Scientist: Which surface of the target does this nanobody cover?

Colleague: A helix and a neighbouring strand, plus part of a loop, on recombination-associated protein RdgC from Rhodobacterales, or possibly one domain of it. All the structures and outcomes here come from prediction, and none from experiment.

Scientist: Here is the target: MSKVINQDSQETFFISTVTMSFNPMEDRVVMDSSDKNEKVERLWLSRRLLDRLIPSLTDQLEVKSSNEIPTELEQSLAQEKAELDKQEAEAVKMKIKNPSWLVTSIQIRRSESTFQLVFLGENTEVSNITKSKAKFDLATTNLRQWLNAVYKIYLKAEWETKAFPPWLKESSSKSNKPILLN

And the starting binder: QVQLVESGGGSVQAGGSLRLSCAASGNTSNIRRMGWFRQAPGKEREGVAALFIRSGYSYYADSVKGRFTVSLDNAKNTVYLQMNSLKPEDTALYYCAAGELSDEITVSFDGGYNYWGQGTQVTVSA

Predicted starting complex, target first:
């Protein structure tokens, strides 16, 4: 049996459903992700990366602002609507055999009404470092819901929230319910 | 389309301070991020500090946190890097960079910058 591990053997993982949580032992956000074939991968997101991701995503959301309405108001209304439209789903079940890896960079690809987040990272659970890649397609409404979930995790983690714009913090503070994303 | 001009570099003794400036000109309406990078002789270019213009959120490399402060003067389209408690290892060519809003952005320590200045030298003597 060959001992060489092919670093290109990981296929792109296409995320359809996520469950977000905070891991206090590692001080990281955990994104337990499943594809439409019910395969599961765990993605670890550090505060350092998220602090840079949040303002990058909210800058993209603000691009669609109309000059007819102040940006802050437009975004507050859109965020509130997205949170009202949230639908419950069954949590992703992570098992020990499922791949688990640290995200080291994220590409944001924006189109008219959708975003694609491309998560890139290294899987360190094997003897060699393996490159890992996952794609997450989100309608703008689902992206807003995802950002709300991340904000709630920041509060639970007691992390500084300066990376979040006021309109997102204000909309999220009106709800105290725990959030699971799908 | 966007031109970045750095100034304020020079020589200083360890423990001293310098303030770098980066003036942005041209069509700056789509600039969302401005950052400072440095490259010491024989080393790779590294990110030092960055500022998200709309949110005001800033972040720093661990090696400069607590000593360096990035700030923005919107009226002058100028970003500043205040460097305090300078050390010899801070000696480098310092670059200003700006990131334009784009349909594709890479979020990493060094990604997302479209425009670069020519750099200004900072030398810190022991």
């Amino acid at each position: 049996m060959s001992k060489v591990i092919n670093q290109d053997s990981q296929e792109t993982f296409f995320i359809s459903t996520v469950t977000m949580s905070f891991n206090p032992m590692e001080d990281r956000v955990v994104m337990d992700s499943s594809d439409k074939n019910e395969k599961v991968e765990r993605l670890w997101l550090s505060r350092r990366l998220l602090d840079r991701l949040i303002p990058s995503l909210t800058d993209q959301l603000e691009v669609k602002s109309s000059n007819e309405i102040p940006t802050e108001l437009e975004q507050s209304l859109a965020q509130e609507k997205a949170e009202l439209d949230k639908q419950e789903a069954e949590a992703v079940k992570m098992k020990i055999k499922n791949p688990s890896w640290l995200v080291t960079s994220i590409q944001i690809r924006r189109s008219e009404s959708t975003f694609q987040l491309v998560f890139l990272g290294e899987n360190t659970e094997v003897s060699n470092i393996t490159k890992s890649k996952a794609k997450f397609d989100l309608a703008t409404t689902n992206l807003r819901q995802w950002l709300n979930a991340v904000y709630k995790i920041y509060l639970k983690a007691e992390w500084e929230t300066k990376a979040f714009p006021p309109w997102l913090k204000e909309s999220s503070s009106k709800s105290n319910k725990p959030i699971l994303l799908n | 389309q966007v031109q970045l001009v750095e100034s304020g570099g020079g020589s200083v003794q360890a423990g001293g301070s310098l303030r770098l400036s980066c003036a942005a000109s041209g069509n700056t309406s789509n600039i969302r991020r401005m950052g400072w990078f440095r490259q010491a002789p024989g080393k790779e270019r590294e990110g030092v500090a960055a500022l998200f213009i709309r949110s005001g959120y800033s972040y720093y490399a661990d090696s400069v946190k607590g000593r360096f402060t990035v700030s923005l003067d919107n009226a002058k389209n100028t970003v500043y890097l205040q460097m305090n408690s300078l050390k010899p290892e801070d000696t480098a060519l310092y670059y200003c960079a700006a990131g334009e809003l784009s349909d594709e952005i890479t979020v990493s320590f060094d990604g997302g910058y479209n425009y670069w200045g020519q750099g200004t030298q900072v030398t810190v003597s022991a």

Numbering runs sequentially along each chain, with no antibody scheme. What do the binder changes F52->Q and R54->H in CDR2 do?

Colleague: Predicted binding is far weaker. F52 lay against the target helix at R52, P55 and S56, while R54 formed a salt bridge with target E62. The variant cannot be placed reliably. It gives up both a ring and a charge, so either loss could matter.

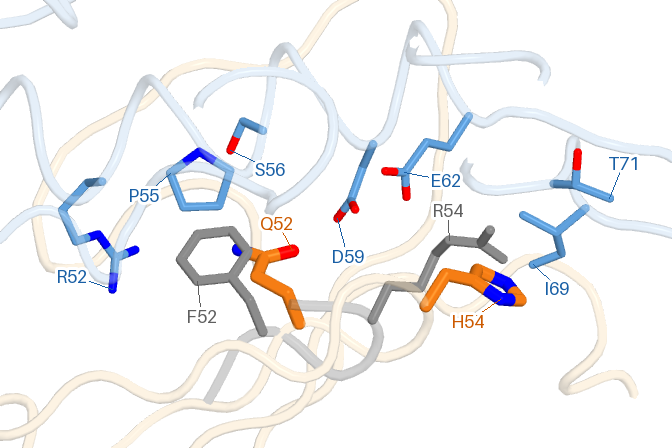
F52->Q and R54->H near target R52, P55, S56 and E62, with old side chains gray, new ones orange and target residues blue. Throughout, dashed lines are the polar contacts of just the one model drawn; the discussion ignores those that don't recur across predictions.

Scientist: What about R33->H in CDR1 with V107->R in CDR3?

Colleague: That ranks far worse, with no dependable binding position. R33 only grazed target S56, but V107 nestled among target R52, L53 and I108. A long, charged arginine probably suits that largely greasy spot poorly, though the changes aren't separated.

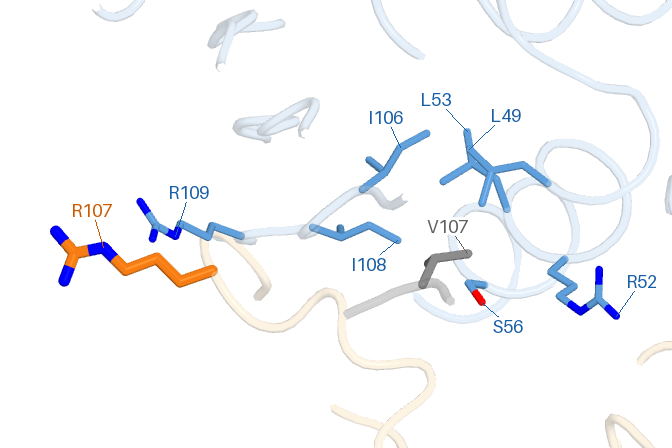
V107->R laid onto the earlier design's pose, near target R52, L53 and I108.

Scientist: And Y57->F in CDR2 with I105->V in CDR3?

Colleague: Predicted binding is about the same, so the starting design stays. Phenylalanine loses the hydrogen bond to target D51 but still covers D51, K162 and A163, suggesting the hydroxyl is dispensable. Valine keeps the backbone bond to target I108.

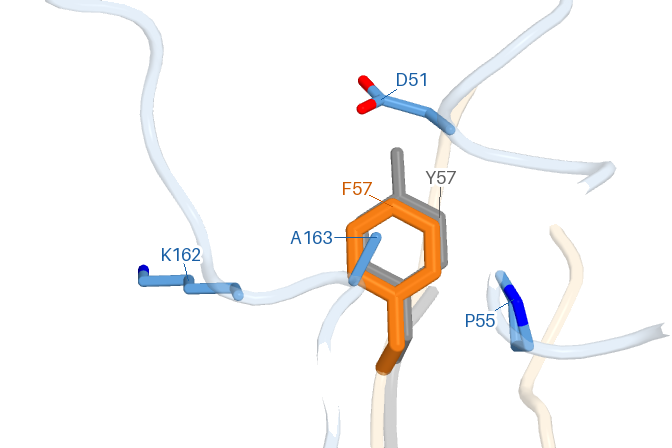
Y57->F beside target D51, K162 and A163.

Scientist: How do D103->E and F109->P in CDR3 fare?

Colleague: The variant is predicted to bind better and becomes the running best. E103 keeps the backbone bond to target R110 but loses the salt bridge. F109 rested on target R52, whereas proline just brushes R52 and T104. Those contacts don't explain the gain; proline may stiffen the loop.

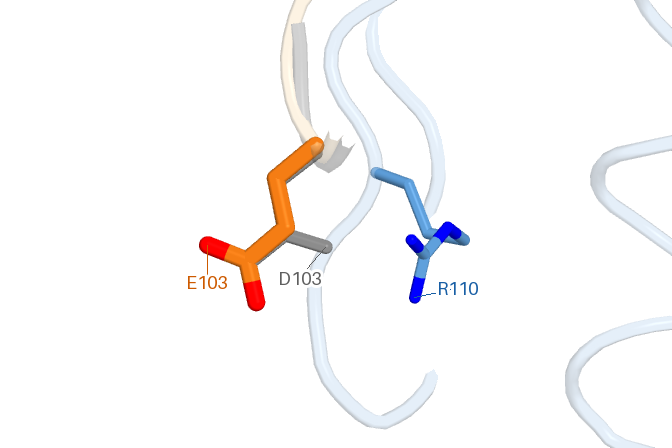
D103->E beside target R110.

Scientist: What happens with Y57->L and, in CDR3, L101->V?

Colleague: It is much less likely to bind, by the model. Leucine still reaches target K162 and A163 but loses D51 entirely. The shorter V101 keeps target V63 and trades target D59 for Q60. Losing the flat ring at 57 may be the cost, but neither change is isolated.

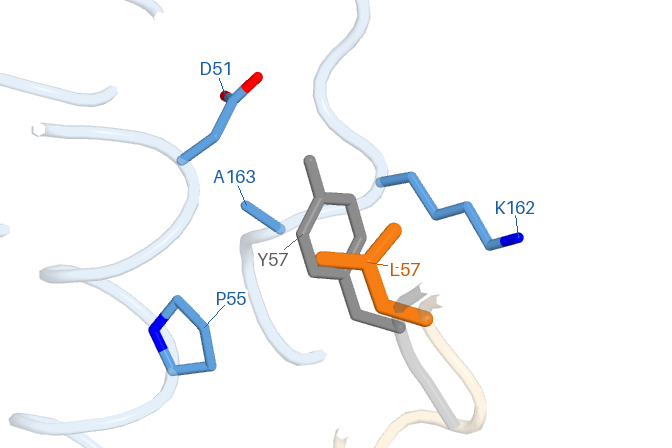
Y57->L near target D51, K162 and A163.

Scientist: And L101->F with T106->W, both in CDR3?

Colleague: It ranks worse. F101 also keeps target V63 and trades target D59 for Q60. T106 touched target Q107, and tryptophan adds target I106 and L120. More contact brings no benefit here, perhaps because the bulky rings fit awkwardly.

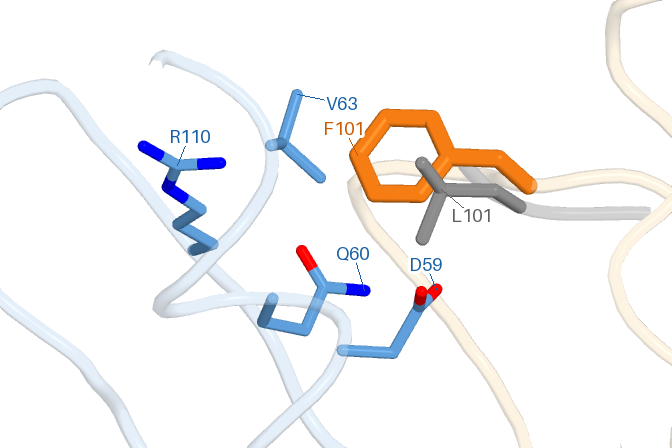
L101->F near target D59, Q60 and V63.

Scientist: What does S108->R in CDR3 do?

Colleague: The ranking is essentially unchanged, and the running best stays. Serine skimmed target L49, R52, T104 and S105; arginine settles against S105. Binder L101 gains target Q60, while framework D62 loses its salt bridge to target R48, so the effects may cancel.

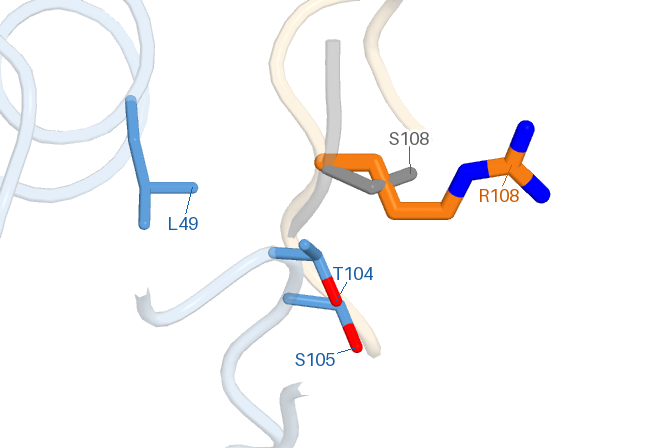
S108->R near target L49, T104 and S105.

Scientist: And S55->D in CDR2?

Colleague: Predicted binding is much weaker. Serine lightly touched target P55, and aspartate grazes target T58, A163 and P165, none offering a positive partner for its charge. That mismatch may disturb the fit, since binder D62 loses target R48 and binder V107 loses target I108.

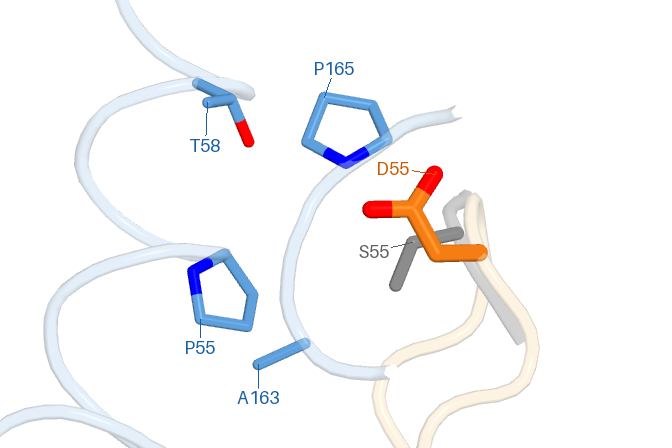
S55->D near target P55, T58, A163 and P165.

Scientist: What about R54->H with Y59->D in CDR2?

Colleague: This variant is more likely to bind, by the model, and is the new running best. Y59 leaned on target R52 and hydrogen-bonded to it; aspartate forms a salt bridge there, despite the like charge of target D51 nearby. That may outweigh the lost bridges from binder 54 to target E62 and binder D62 to target R48. With histidine tolerated here, F52->Q looks the likelier cause of the first variant's drop.

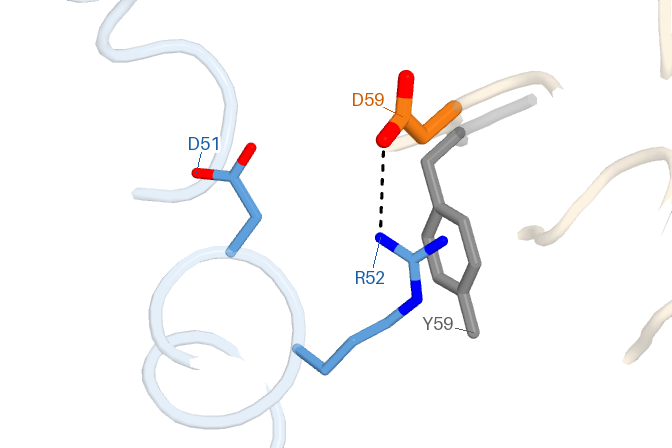
Y59->D beside target D51 and R52.

Scientist: How does Y57->D fare?

Colleague: It is predicted to bind far worse, and its placement becomes uncertain. The ring covering target D51, K162 and A163 is gone, and a short acid would probably be repelled by D51.

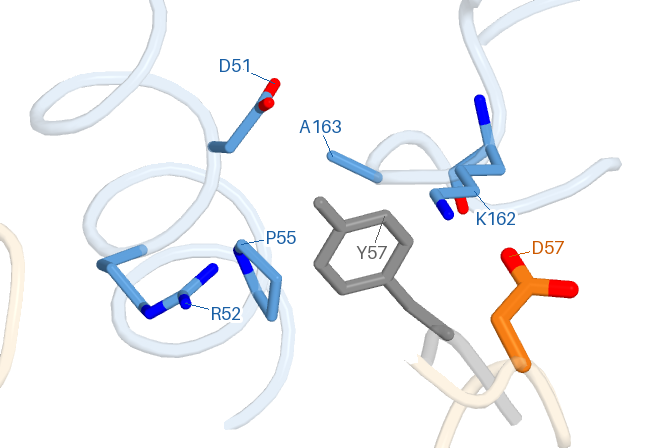
Y57->D near target D51, K162 and A163.

Scientist: And R32->S in CDR1 with F52->L?

Colleague: That ranks far worse, with no trustworthy arrangement on the target. R32 lay against target D59, and F52 against target R52 and P55. Both replacements are smaller and may leave the helix poorly covered.

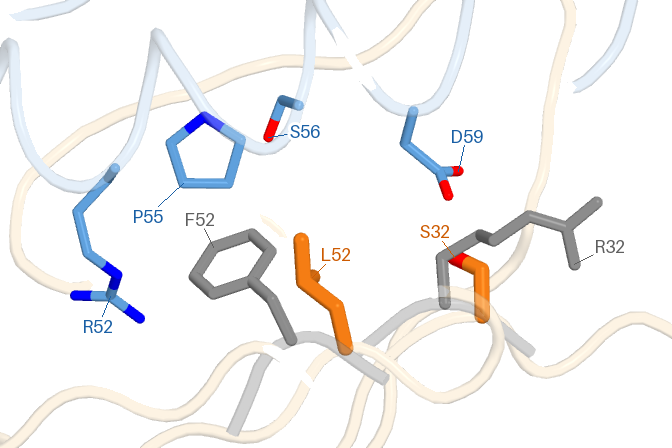
F52->L and R32->S near target R52, P55 and D59.

Scientist: What about F52->T alone?

Colleague: Predicted binding is far weaker, and the binder finds no reliable position. A small, polar threonine presumably cannot replace the broad ring against target R52 and P55. This time the loss belongs to position 52 alone.

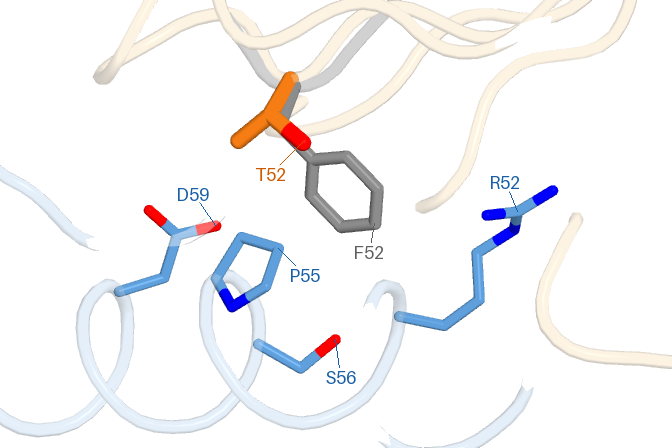
F52->T laid onto the earlier design's pose, near target R52 and P55.

Scientist: And Y57->R?

Colleague: It is far less likely to bind, by the model, and its position is unresolved. Arginine could in principle pair with target D51, but target K162 and R52 are close. With both charges faring badly, the site seems to want the ring.

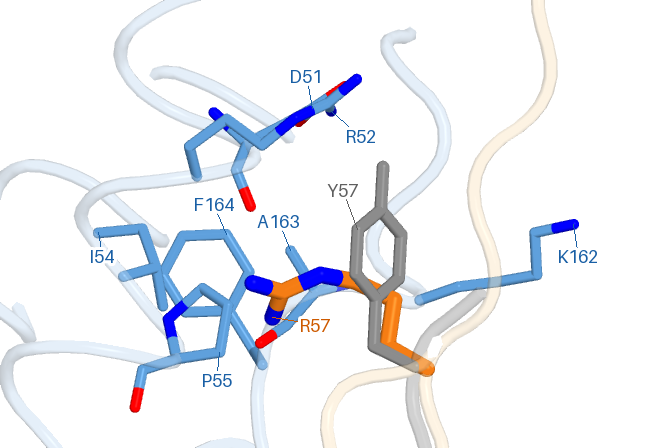
Y57->R laid onto the earlier design's pose, near target D51, R52 and K162.

Scientist: What do Y57->S and D59->E do together?

Colleague: The variant ranks far worse and cannot be placed with confidence. Serine removes the ring from target D51, K162 and A163, while glutamate lengthens the acid that paired with target R52. The missing ring could be enough, so this says little about glutamate.

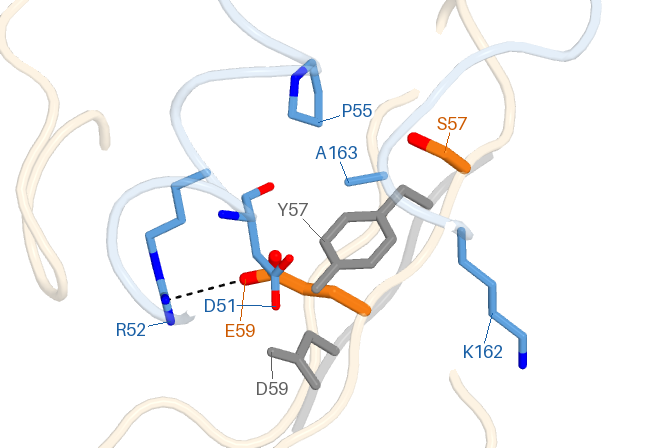
Y57->S and D59->E near target D51, R52, K162 and A163.

Scientist: And I105->A with V107->L?

Colleague: Predicted binding is much weaker, with no settled position. The original residues bonded through their backbones to target I108 and I106, pairing with the strand. Alanine and leucine favor strands less than these beta-branched residues do, and leucine may crowd target L53. Either could contribute.

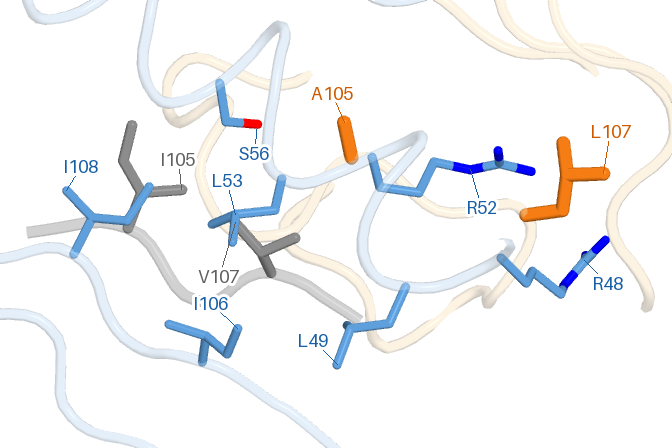
V107->L and I105->A laid onto the earlier design's pose, near target L53, I106 and I108.

Scientist: What about R33->S with E104->D in CDR3?

Colleague: It is predicted to bind worse. S33 loses arginine's faint touch on target S56. D104 keeps the salt bridge to target R109 but no longer lies along it, perhaps being too short. Binder T106 and V107 also lose contacts with the strand.

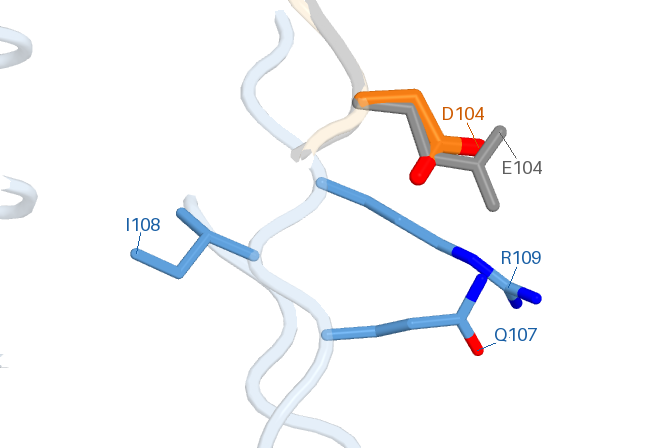
E104->D beside target Q107, I108 and R109.

Scientist: And E103->M?

Colleague: That ranks far worse. The binder shifts, and the backbone bond from 103 moves from target R110 to I108. Binder D59 loses its bridge to target R52, and L101 leaves target V63. An acid near R110 may help keep the strands aligned, even without a steady salt bridge.

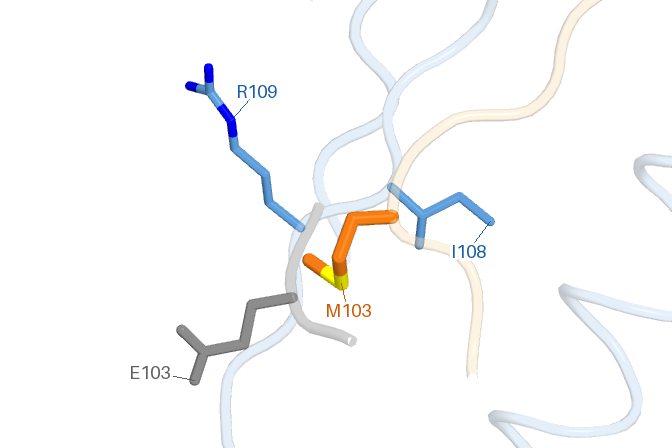
E103->M near target I108 and R109, with the old binder laid onto the new pose.

Scientist: How does R33->L fare?

Colleague: Predicted binding is stronger, and the change is kept. Arginine grazed target S56, and leucine makes no lasting target contact, so the benefit is probably indirect. Binder R32 leaves target D59 to hydrogen-bond with S56, I105 gains target Q60, and binder D59 no longer sits close to target D51.

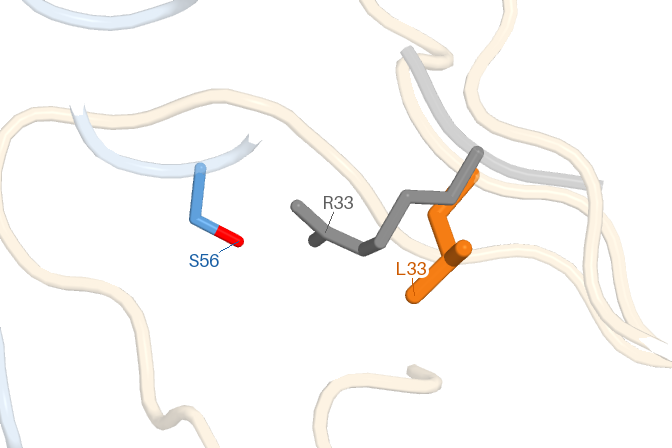
R33->L near target S56.

Scientist: Which design is best overall?

Colleague: That one, carrying R33->L, R54->H, Y59->D, D103->E and F109->P. It ranks far better than the start, with a confidently predicted interface.

Its sequence is: QVQLVESGGGSVQAGGSLRLSCAASGNTSNIRLMGWFRQAPGKEREGVAALFIHSGYSDYADSVKGRFTVSLDNAKNTVYLQMNSLKPEDTALYYCAAGELSEEITVSPDGGYNYWGQGTQVTVSA

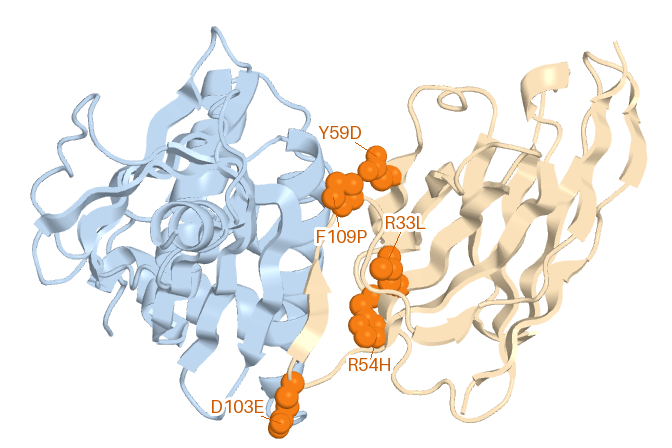
The whole final complex, with the target pale blue, the binder pale orange and side chains that differ from the start as orange spheres.

Scientist: So what does this target want from a binder?

Colleague: The predictions favor aromatic rings at two CDR2 positions: 52 against target R52 and P55, and 57 across target D51, K162 and A163. They favor CDR3 pairing with the target strand through the backbones of 103, 105 and 107, with beta-branched residues at 105 and 107 and leucine at 101 against the helix. Acids at binder 59, 62 and 104 meet target R52, R48 and R109, and an acid also suits 103. Leucine is favored at 33, while proline at 109 and aspartate at 59 each have support only as part of a pair.

The predictions argue against losing either ring, putting a charge at 57, or using aspartate at 55 or methionine at 103. Less certainly, since those changes came in pairs, they discourage larger side chains at 101, 106 and 107.